# Side-chain requirements of a minibinder against an Smr domain-containing protein

The target is an Smr domain-containing protein from the Bacteroidota/Chlorobiota group.

Target sequence: MLRRPTLTDDGRAVTLDLHGARIAEAEHLARRAAQEASGAGRSTLRIVHGASTTDWDGGNRTVKTALLDLLDSGALDAWVASEHLTEGAMLLGLSASGAPDRRRLTIGDL

Starting binder sequence: MFDKEKKLKLIAEGFKYAREYRKTGSLEAKEKAIEAYKEARELVEKALIFEEFPEKEREELKDALRMVNKSLSSIEQ

Backbone model:
Amino acid sequence: MLRRPTLTDDGRAVTLDLHGARIAEAEHLARRAAQEASGAGRSTLRIVHGASTTDWDGGNRTVKTALLDLLDSGALDAWVASEHLTEGAMLLGLSASGAPDRRRLTIGDL
Amino acid sequence: MFDKEKKLKLIAEGFKYAREYRKTGSLEAKEKAIEAYKEARELVEKALIFEEFPEKEREELKDALRMVNKSLSSIEQ
């Protein structure tokens, strides 16, 4: 089964769905999405990283834990101002850098 | 009863203040991050001692504890 990450953008909020991503891909996409969404003037970036049944599968490192480490490391500090965490997703408040761009972002921009 | 939402709120609070400390050097922000992480640690440690969890949830709590301990080690140096 081939599951690919997706991105949707409604002009205010960006949602990045990382189901199907390997860890390195997820880290890259999260970083790029934060950068691009902030640059396009979006208020929030929601990253969907999986339900609890996939997050802690026998102690292996997961996309969820990799993203939490990414936030904790400061790697997203240039674009992220706040976090609201849930079991399967994180909602990131963005440090917007300008007026909202009317062009909608797509996964291809990352 | 273990308050999963409180755990997540405390971790997010820790991230916010740690970021402020990294950006500004504010010792007040550093102290607030440490306080949030220590409170999250205590919440999780008590849950692991006093409550029963399915294996999957118990592993999730252990991973959260591991992350919080790493964050505290990093910020306290």

All structures and outcomes here are computational predictions, with each effect judged from the modelled interface and nothing measured in the laboratory.

## Round 1: R22L/K56T

In the starting binder, R22 on helix 1 forms a salt bridge with target D77, touches G74 and hydrogen-bonds to the D72 backbone. Binder K56, on helix 3, bonds to the backbone of target S52. R22L/K56T scores below the start, which remains the working design. The binder adopts a different pose, with L22 against target L85 and T86, and binder T56 lacking a stable partner. The lost polar contacts may help set the original orientation.

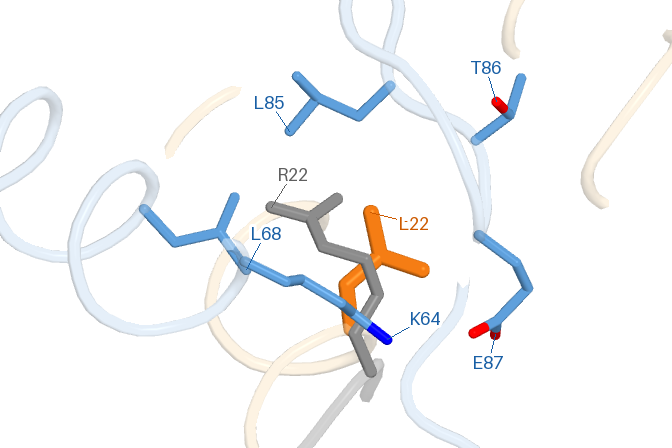
R22L near target L85 and T86, with the old binder superimposed on the new pose (old side chain gray, new one orange, target residues blue). Dashes in these pictures mark polar contacts in a single prediction; some don't hold up in repeat predictions, and the text doesn't count them.

## Round 2: A12V/F15A

Binder A12 rests against target E83 and L85, while F15 lies across target L68, L71, D72 and E83. With A12V/F15A, predicted affinity falls sharply. No reliable pose emerges; a cavity at position 15 and crowding at position 12 are both plausible causes.

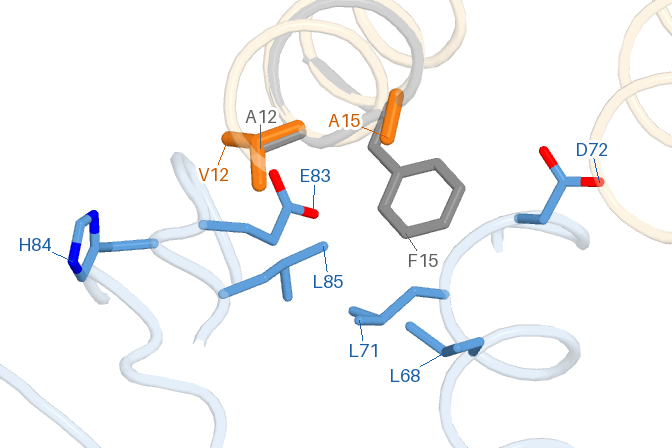
A12V/F15A overlaid on the earlier pose, near target L68, L71, E83 and L85.

## Round 3: A12F/F15R

A12F/F15R puts an aromatic ring where alanine meets target E83 and L85, and a charge where phenylalanine meets L68 and L71. The predicted effect is strongly negative. The model cannot place the binder with confidence, perhaps because the ring lacks room or because arginine is costly to bury beside leucines.

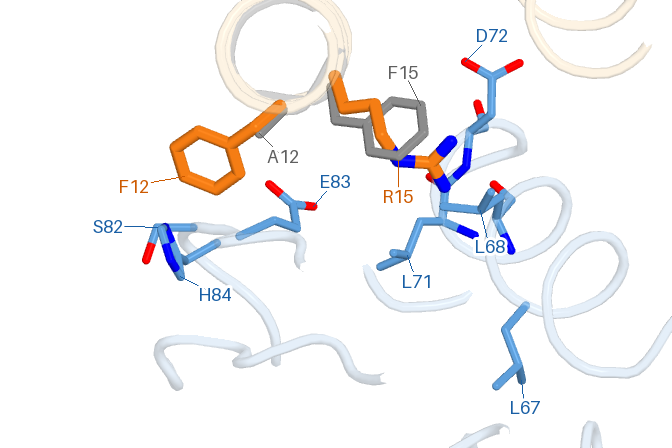
A12F/F15R superimposed on the earlier pose, beside target L68, L71, D72 and E83.

## Round 4: R19V/K56Q/E60W

Binder R19 lies along target D77, V80 and A81, bonds to the backbone of the latter two and pairs with E83. Binder K56 reaches the target S52 backbone, and E60 sits near the similarly charged target E87. R19V/K56Q/E60W underperforms badly in silico and leaves the pose uncertain. Valine cannot reproduce the polar network of arginine, which may explain the loss, although the other substitutions could contribute.

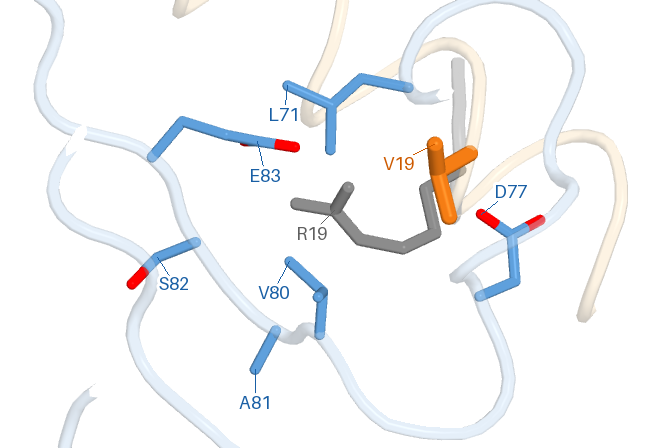
R19V overlaid on the earlier pose, with target D77, V80, A81 and E83.

## Round 5: K4M/R19K

K4M/R19K removes the binder lysine that pairs with target E87 and shortens the basic residue reaching target V80, A81 and E83. It scores far below the working design, without a dependable pose. The E87 salt bridge may matter, or charge alone may be insufficient at position 19, or both.

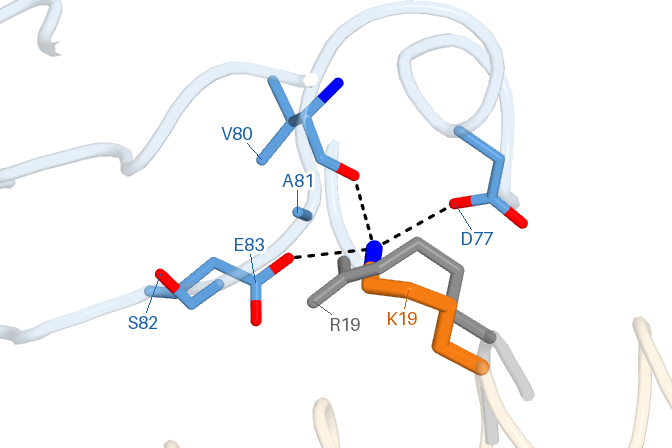
R19K among target D77, V80, A81 and E83.

## Round 6: F15V/K23T/M67R

Binder F15 and M67 both touch target L68, from helices 1 and 3 respectively, while K23 contacts target D77 and bonds to its backbone. With F15V/K23T/M67R, predicted affinity falls steeply. The new contacts cannot be trusted, but a smaller residue and a charged one would probably weaken the nonpolar cover over target L68.

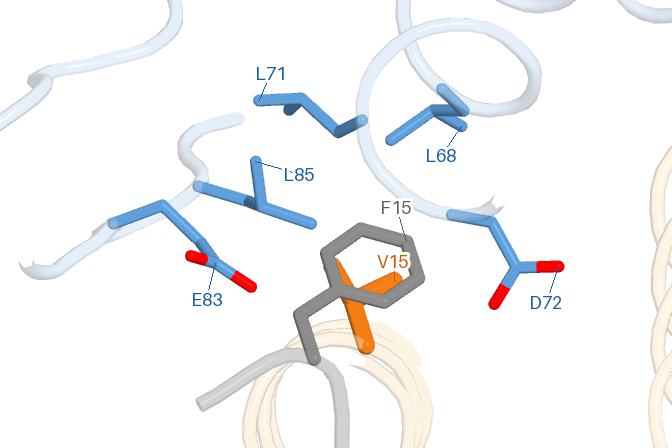
F15V facing target L68, L71, D72 and E83.

## Round 7: F15K

F15K alone replaces the ring over target L68 and L71 with a flexible, charged chain. Its predicted effect is large and negative, and no convincing complex forms. This isolates binder position 15 as sensitive, and suggests that nearby target D72 and E83 cannot compensate for placing a charge against the leucines.

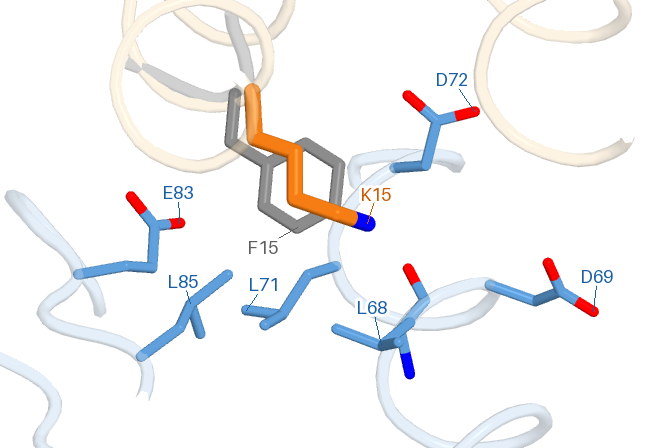
F15K set onto the earlier pose, with target L68, L71, D72 and E83.

## Round 8: K4E/R22L/D63L

Binder K4 and R22 form salt bridges with target E87 and D77 respectively, whereas D63 only grazes target W56 and G59. K4E/R22L/D63L scores far below the working design. Its placement is unresolved, plausibly because it gives up two ion pairs and brings an acid toward target E87.

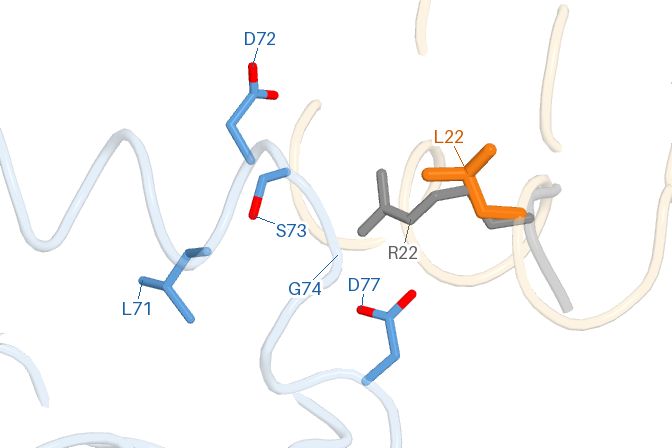
R22L overlaid on the earlier pose, near target D72, G74 and D77.

## Round 9: F15I/E60S/K70E

F15I/E60S/K70E alters the binder's ring over target L68 and L71, its acid near E87, and a lysine that brushes D69. The variant underperforms by a wide margin in silico and has no well-defined pose. Isoleucine branches close to the backbone and may fit poorly, while binder E70 may repel target D69.

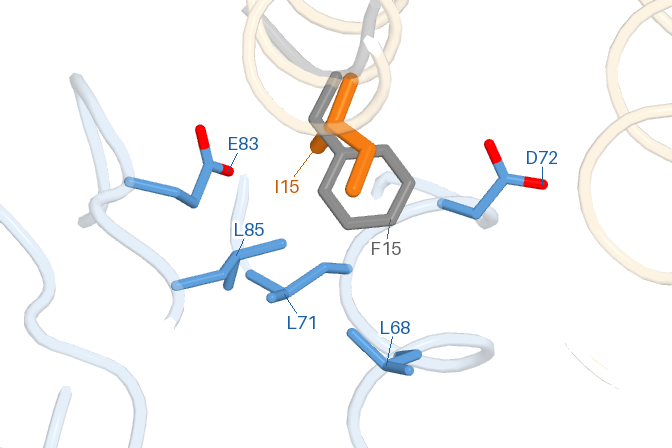
F15I superimposed on the earlier pose, beside target L68, L71 and L85.

## Round 10: L8H/K56N

Binder L8 sits against target L85 and T86, and K56 bonds to the target S52 backbone. With L8H/K56N, predicted affinity falls. H8 keeps both neighbours and adds target E87, but N56 only skims S52. Packing also shifts elsewhere: binder F15 gains target L85, for example, while binder M67 loses target L68. The missing hydrogen bond or this rearrangement could be responsible.

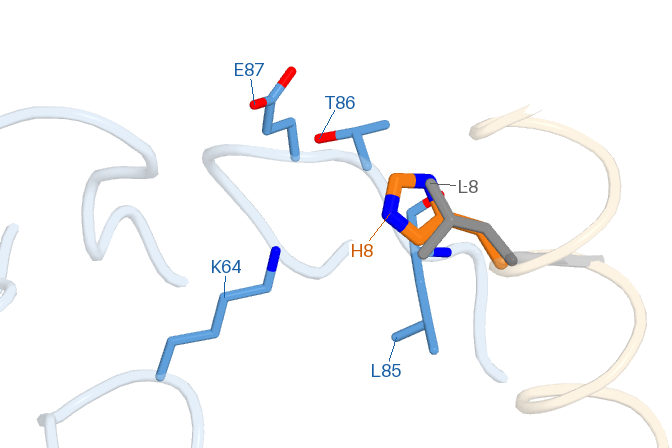
L8H next to target L85, T86 and E87.

## Round 11: L8A/I11E/R19E

Binder L8 and I11 both cover target L85, and R19 pairs with target E83. The predicted effect of L8A/I11E/R19E is strongly negative. No credible pose remains, probably reflecting some combination of reduced packing around target L85 and a reversed charge between target D77 and E83.

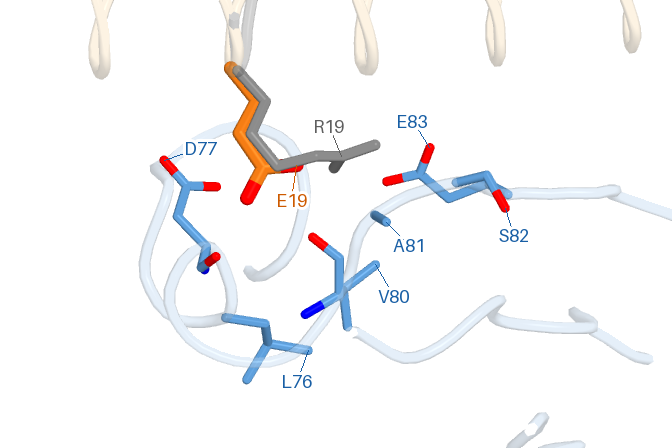
R19E set onto the earlier pose, among target D77, V80, A81 and E83.

## Round 12: A12G/K56A

A12G/K56A deletes the binder methyl group touching target E83 and L85, along with the amine that bonds to the target S52 backbone. It scores below the working design, which is still the starting sequence. G12 makes only marginal contact and A56 has no consistent partner. These losses, or glycine's weak helix preference, apparently outweigh new contacts from binder F15 to target L85 and from binder K16 to the target E83 backbone.

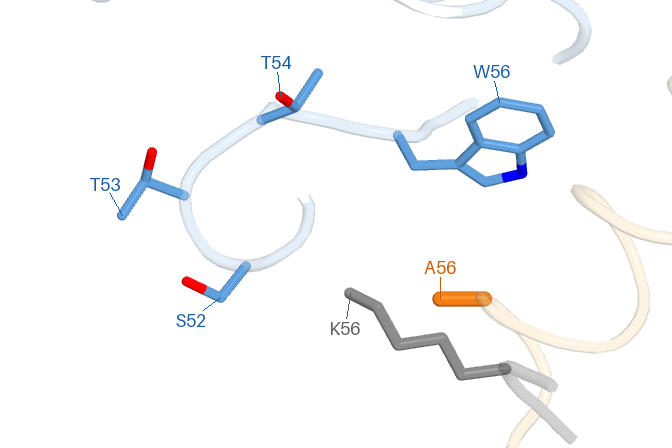
K56A beside target S52, T53, T54 and W56.

## Round 13: K4R/F15L

K4R/F15L keeps a positive charge at the residue paired with target E87 and puts a smaller nonpolar chain where the ring meets target L68, L71, D72 and E83. Predicted affinity rises, and this variant becomes the working design. L15 retains all those partners except L68, while R4 only brushes E87. Binder R22 gains a bond to the target L71 backbone. Leucine may let helix 1 settle more favourably, although its contribution cannot be separated from that of K4R.

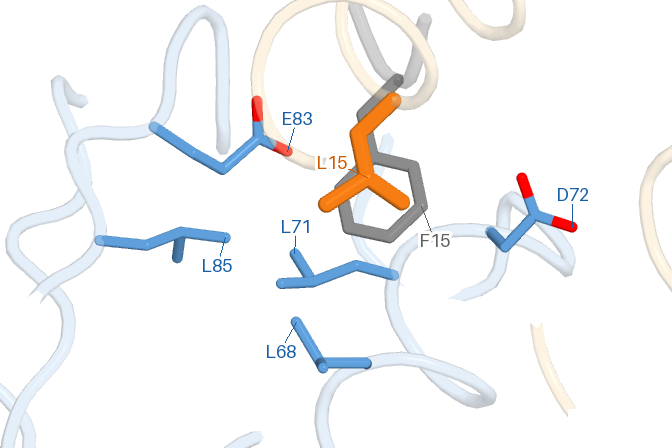
F15L with target L68, L71, D72 and E83.

## Round 14: L15N/Y37K/D63H

Binder L15 now touches target L71, D72 and E83. Binder Y37, on helix 2, hydrogen-bonds to target D72, and binder D63 to target T62 and T65. L15N/Y37K/D63H greatly underperforms the working design in silico. The pose is too uncertain to interpret, but a polar residue at position 15 and disrupted hydrogen bonds are both likely liabilities.

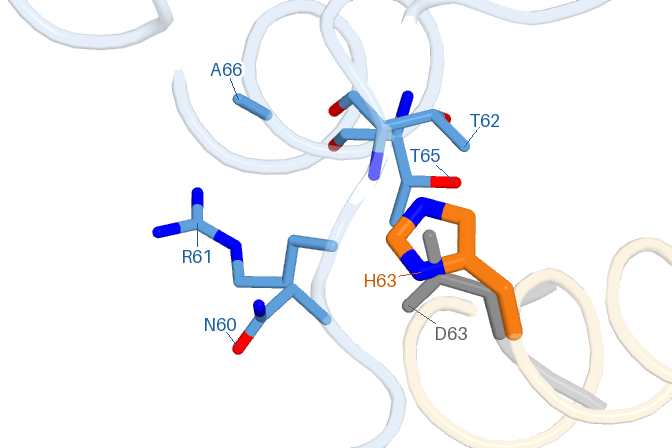
D63H overlaid on the earlier pose, near target T62 and T65.

## Round 15: S71M

Binder S71, on helix 3, hydrogen-bonds to target D72, and S71M replaces its hydroxyl with a longer nonpolar chain. The predicted effect is positive, so the substitution is carried forward. M71 lies against target D72, which loses its bond to binder Y37 but gains one from S74. Binder K70 and R4 form salt bridges with target D69 and E87 respectively. Added packing and the rearranged polar contacts seem to more than repay the lost bonds.

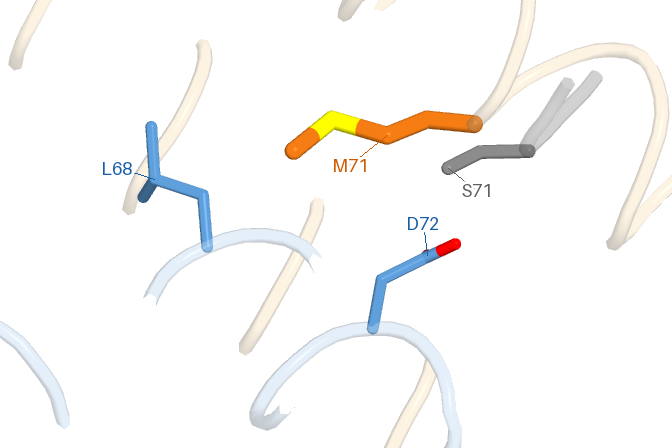
S71M beside target L68 and D72.

## Round 16: R19K

In the working design, R19 pairs with target D77 and E83 and bonds to the backbone of V80 and A81. With R19K alone, predicted affinity falls sharply. Lysine keeps both salt bridges and touches A81, but makes neither backbone bond; binder K23 also releases target D77. The site therefore appears to need arginine's guanidinium group, which donates hydrogen bonds over a broader span than a single amine.

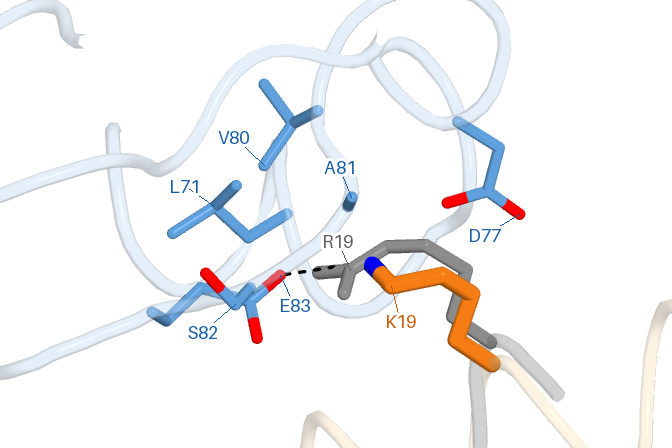
R19K with target D77, V80, A81 and E83.

## Round 17: L8S/M67H/M71K

Binder L8 contacts target L85 and T86, M67 contacts target L68, and M71 contacts target D72. L8S/M67H/M71K makes all three polar and scores far below the working design. S8 retains only L85, while H67 and K71 keep their neighbours and each bond to target D72. The binder's R4 salt bridge and S74 hydrogen bond disappear. The new polar bonds may not offset the cost of stripping water from these groups.

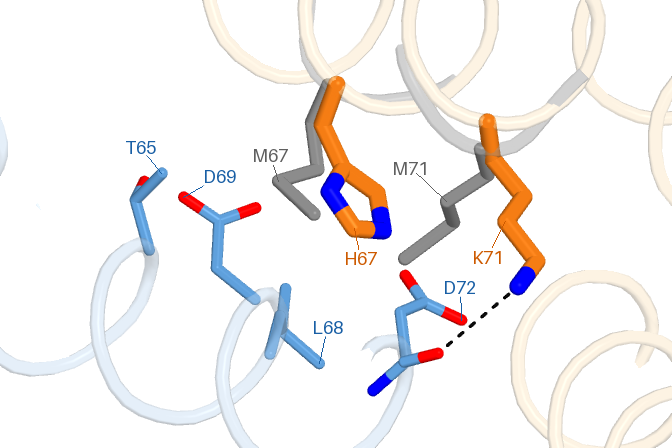
M67H/M71K facing target T65, L68, D69 and D72.

## Round 18: L8N/E60G/S74R

Binder L8 rests on target L85 and T86, E60 touches target S52, and S74 hydrogen-bonds to target D72. L8N/E60G/S74R outperforms the working design in silico and is retained. N8 preserves the packing and adds a hydrogen bond to target E87, although binder R4 loses its salt bridge there and G60 scarcely reaches target S52. R74 pairs with target D69 and D72 and lies against S73. These salt bridges are a plausible source of the gain, but no substitution is isolated.

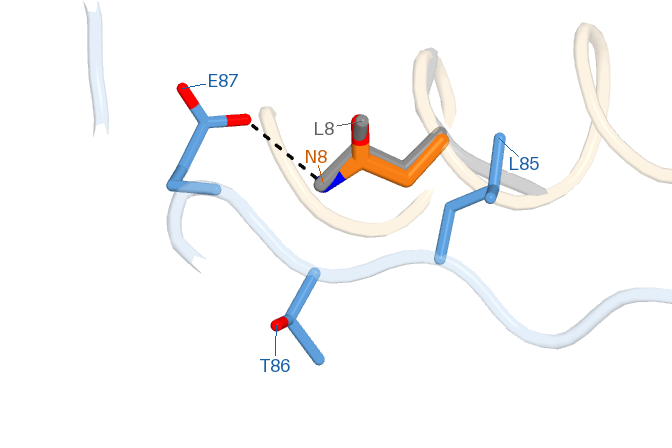
L8N alongside target L85, T86 and E87.

## The final design and what the target favors

The best design carries K4R/L8N/F15L/E60G/S71M/S74R. It scores far above the start, and its interface is predicted with confidence.

Final binder sequence: MFDREKKNKLIAEGLKYAREYRKTGSLEAKEKAIEAYKEARELVEKALIFEEFPEKEREGLKDALRMVNKMLSRIEQ

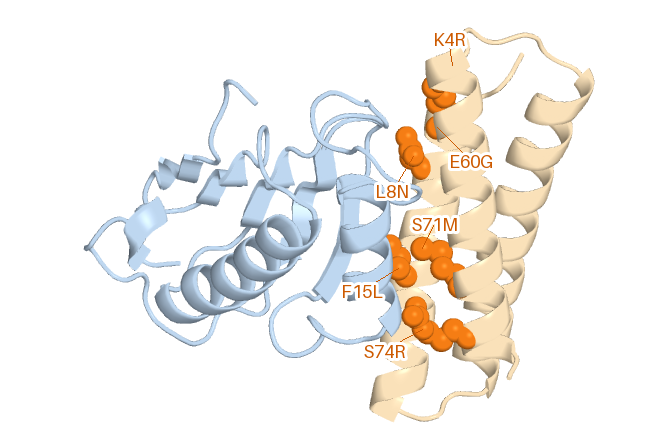
The whole final complex, with the target pale blue, the binder pale orange and side chains that differ from the start as orange spheres.

The predictions favor a binder that presents helices 1 and 3 to an acidic surface interspersed with leucines. The clearest requirement is arginine at binder position 19, which engages target D77, E83 and the backbone of V80 and A81; even lysine is a poor replacement. Binder R22 extends this network to target D77 and the backbone of L71 and D72. Binder position 15 favors leucine or phenylalanine against target L71. Lysine there is damaging on its own, and variants carrying alanine, valine, isoleucine, asparagine or arginine also fare badly, though always alongside other substitutions.

Around target L85, the favored designs keep nonpolar I11 and small A12, while binder position 8 accommodates leucine or an asparagine that also bonds to target E87. On helix 3, methionine is preferred to serine at position 71, M67 covers target L68, and basic K70 and R74 complement target D69 and D72, supported by Y37 from helix 2.

The predictions argue against acids facing the target's carboxylates, charges in place of the central nonpolar residues, and loss of the arginines that reach the target backbone. Every variant replacing binder K56 also underperforms in silico, although none tests that position alone.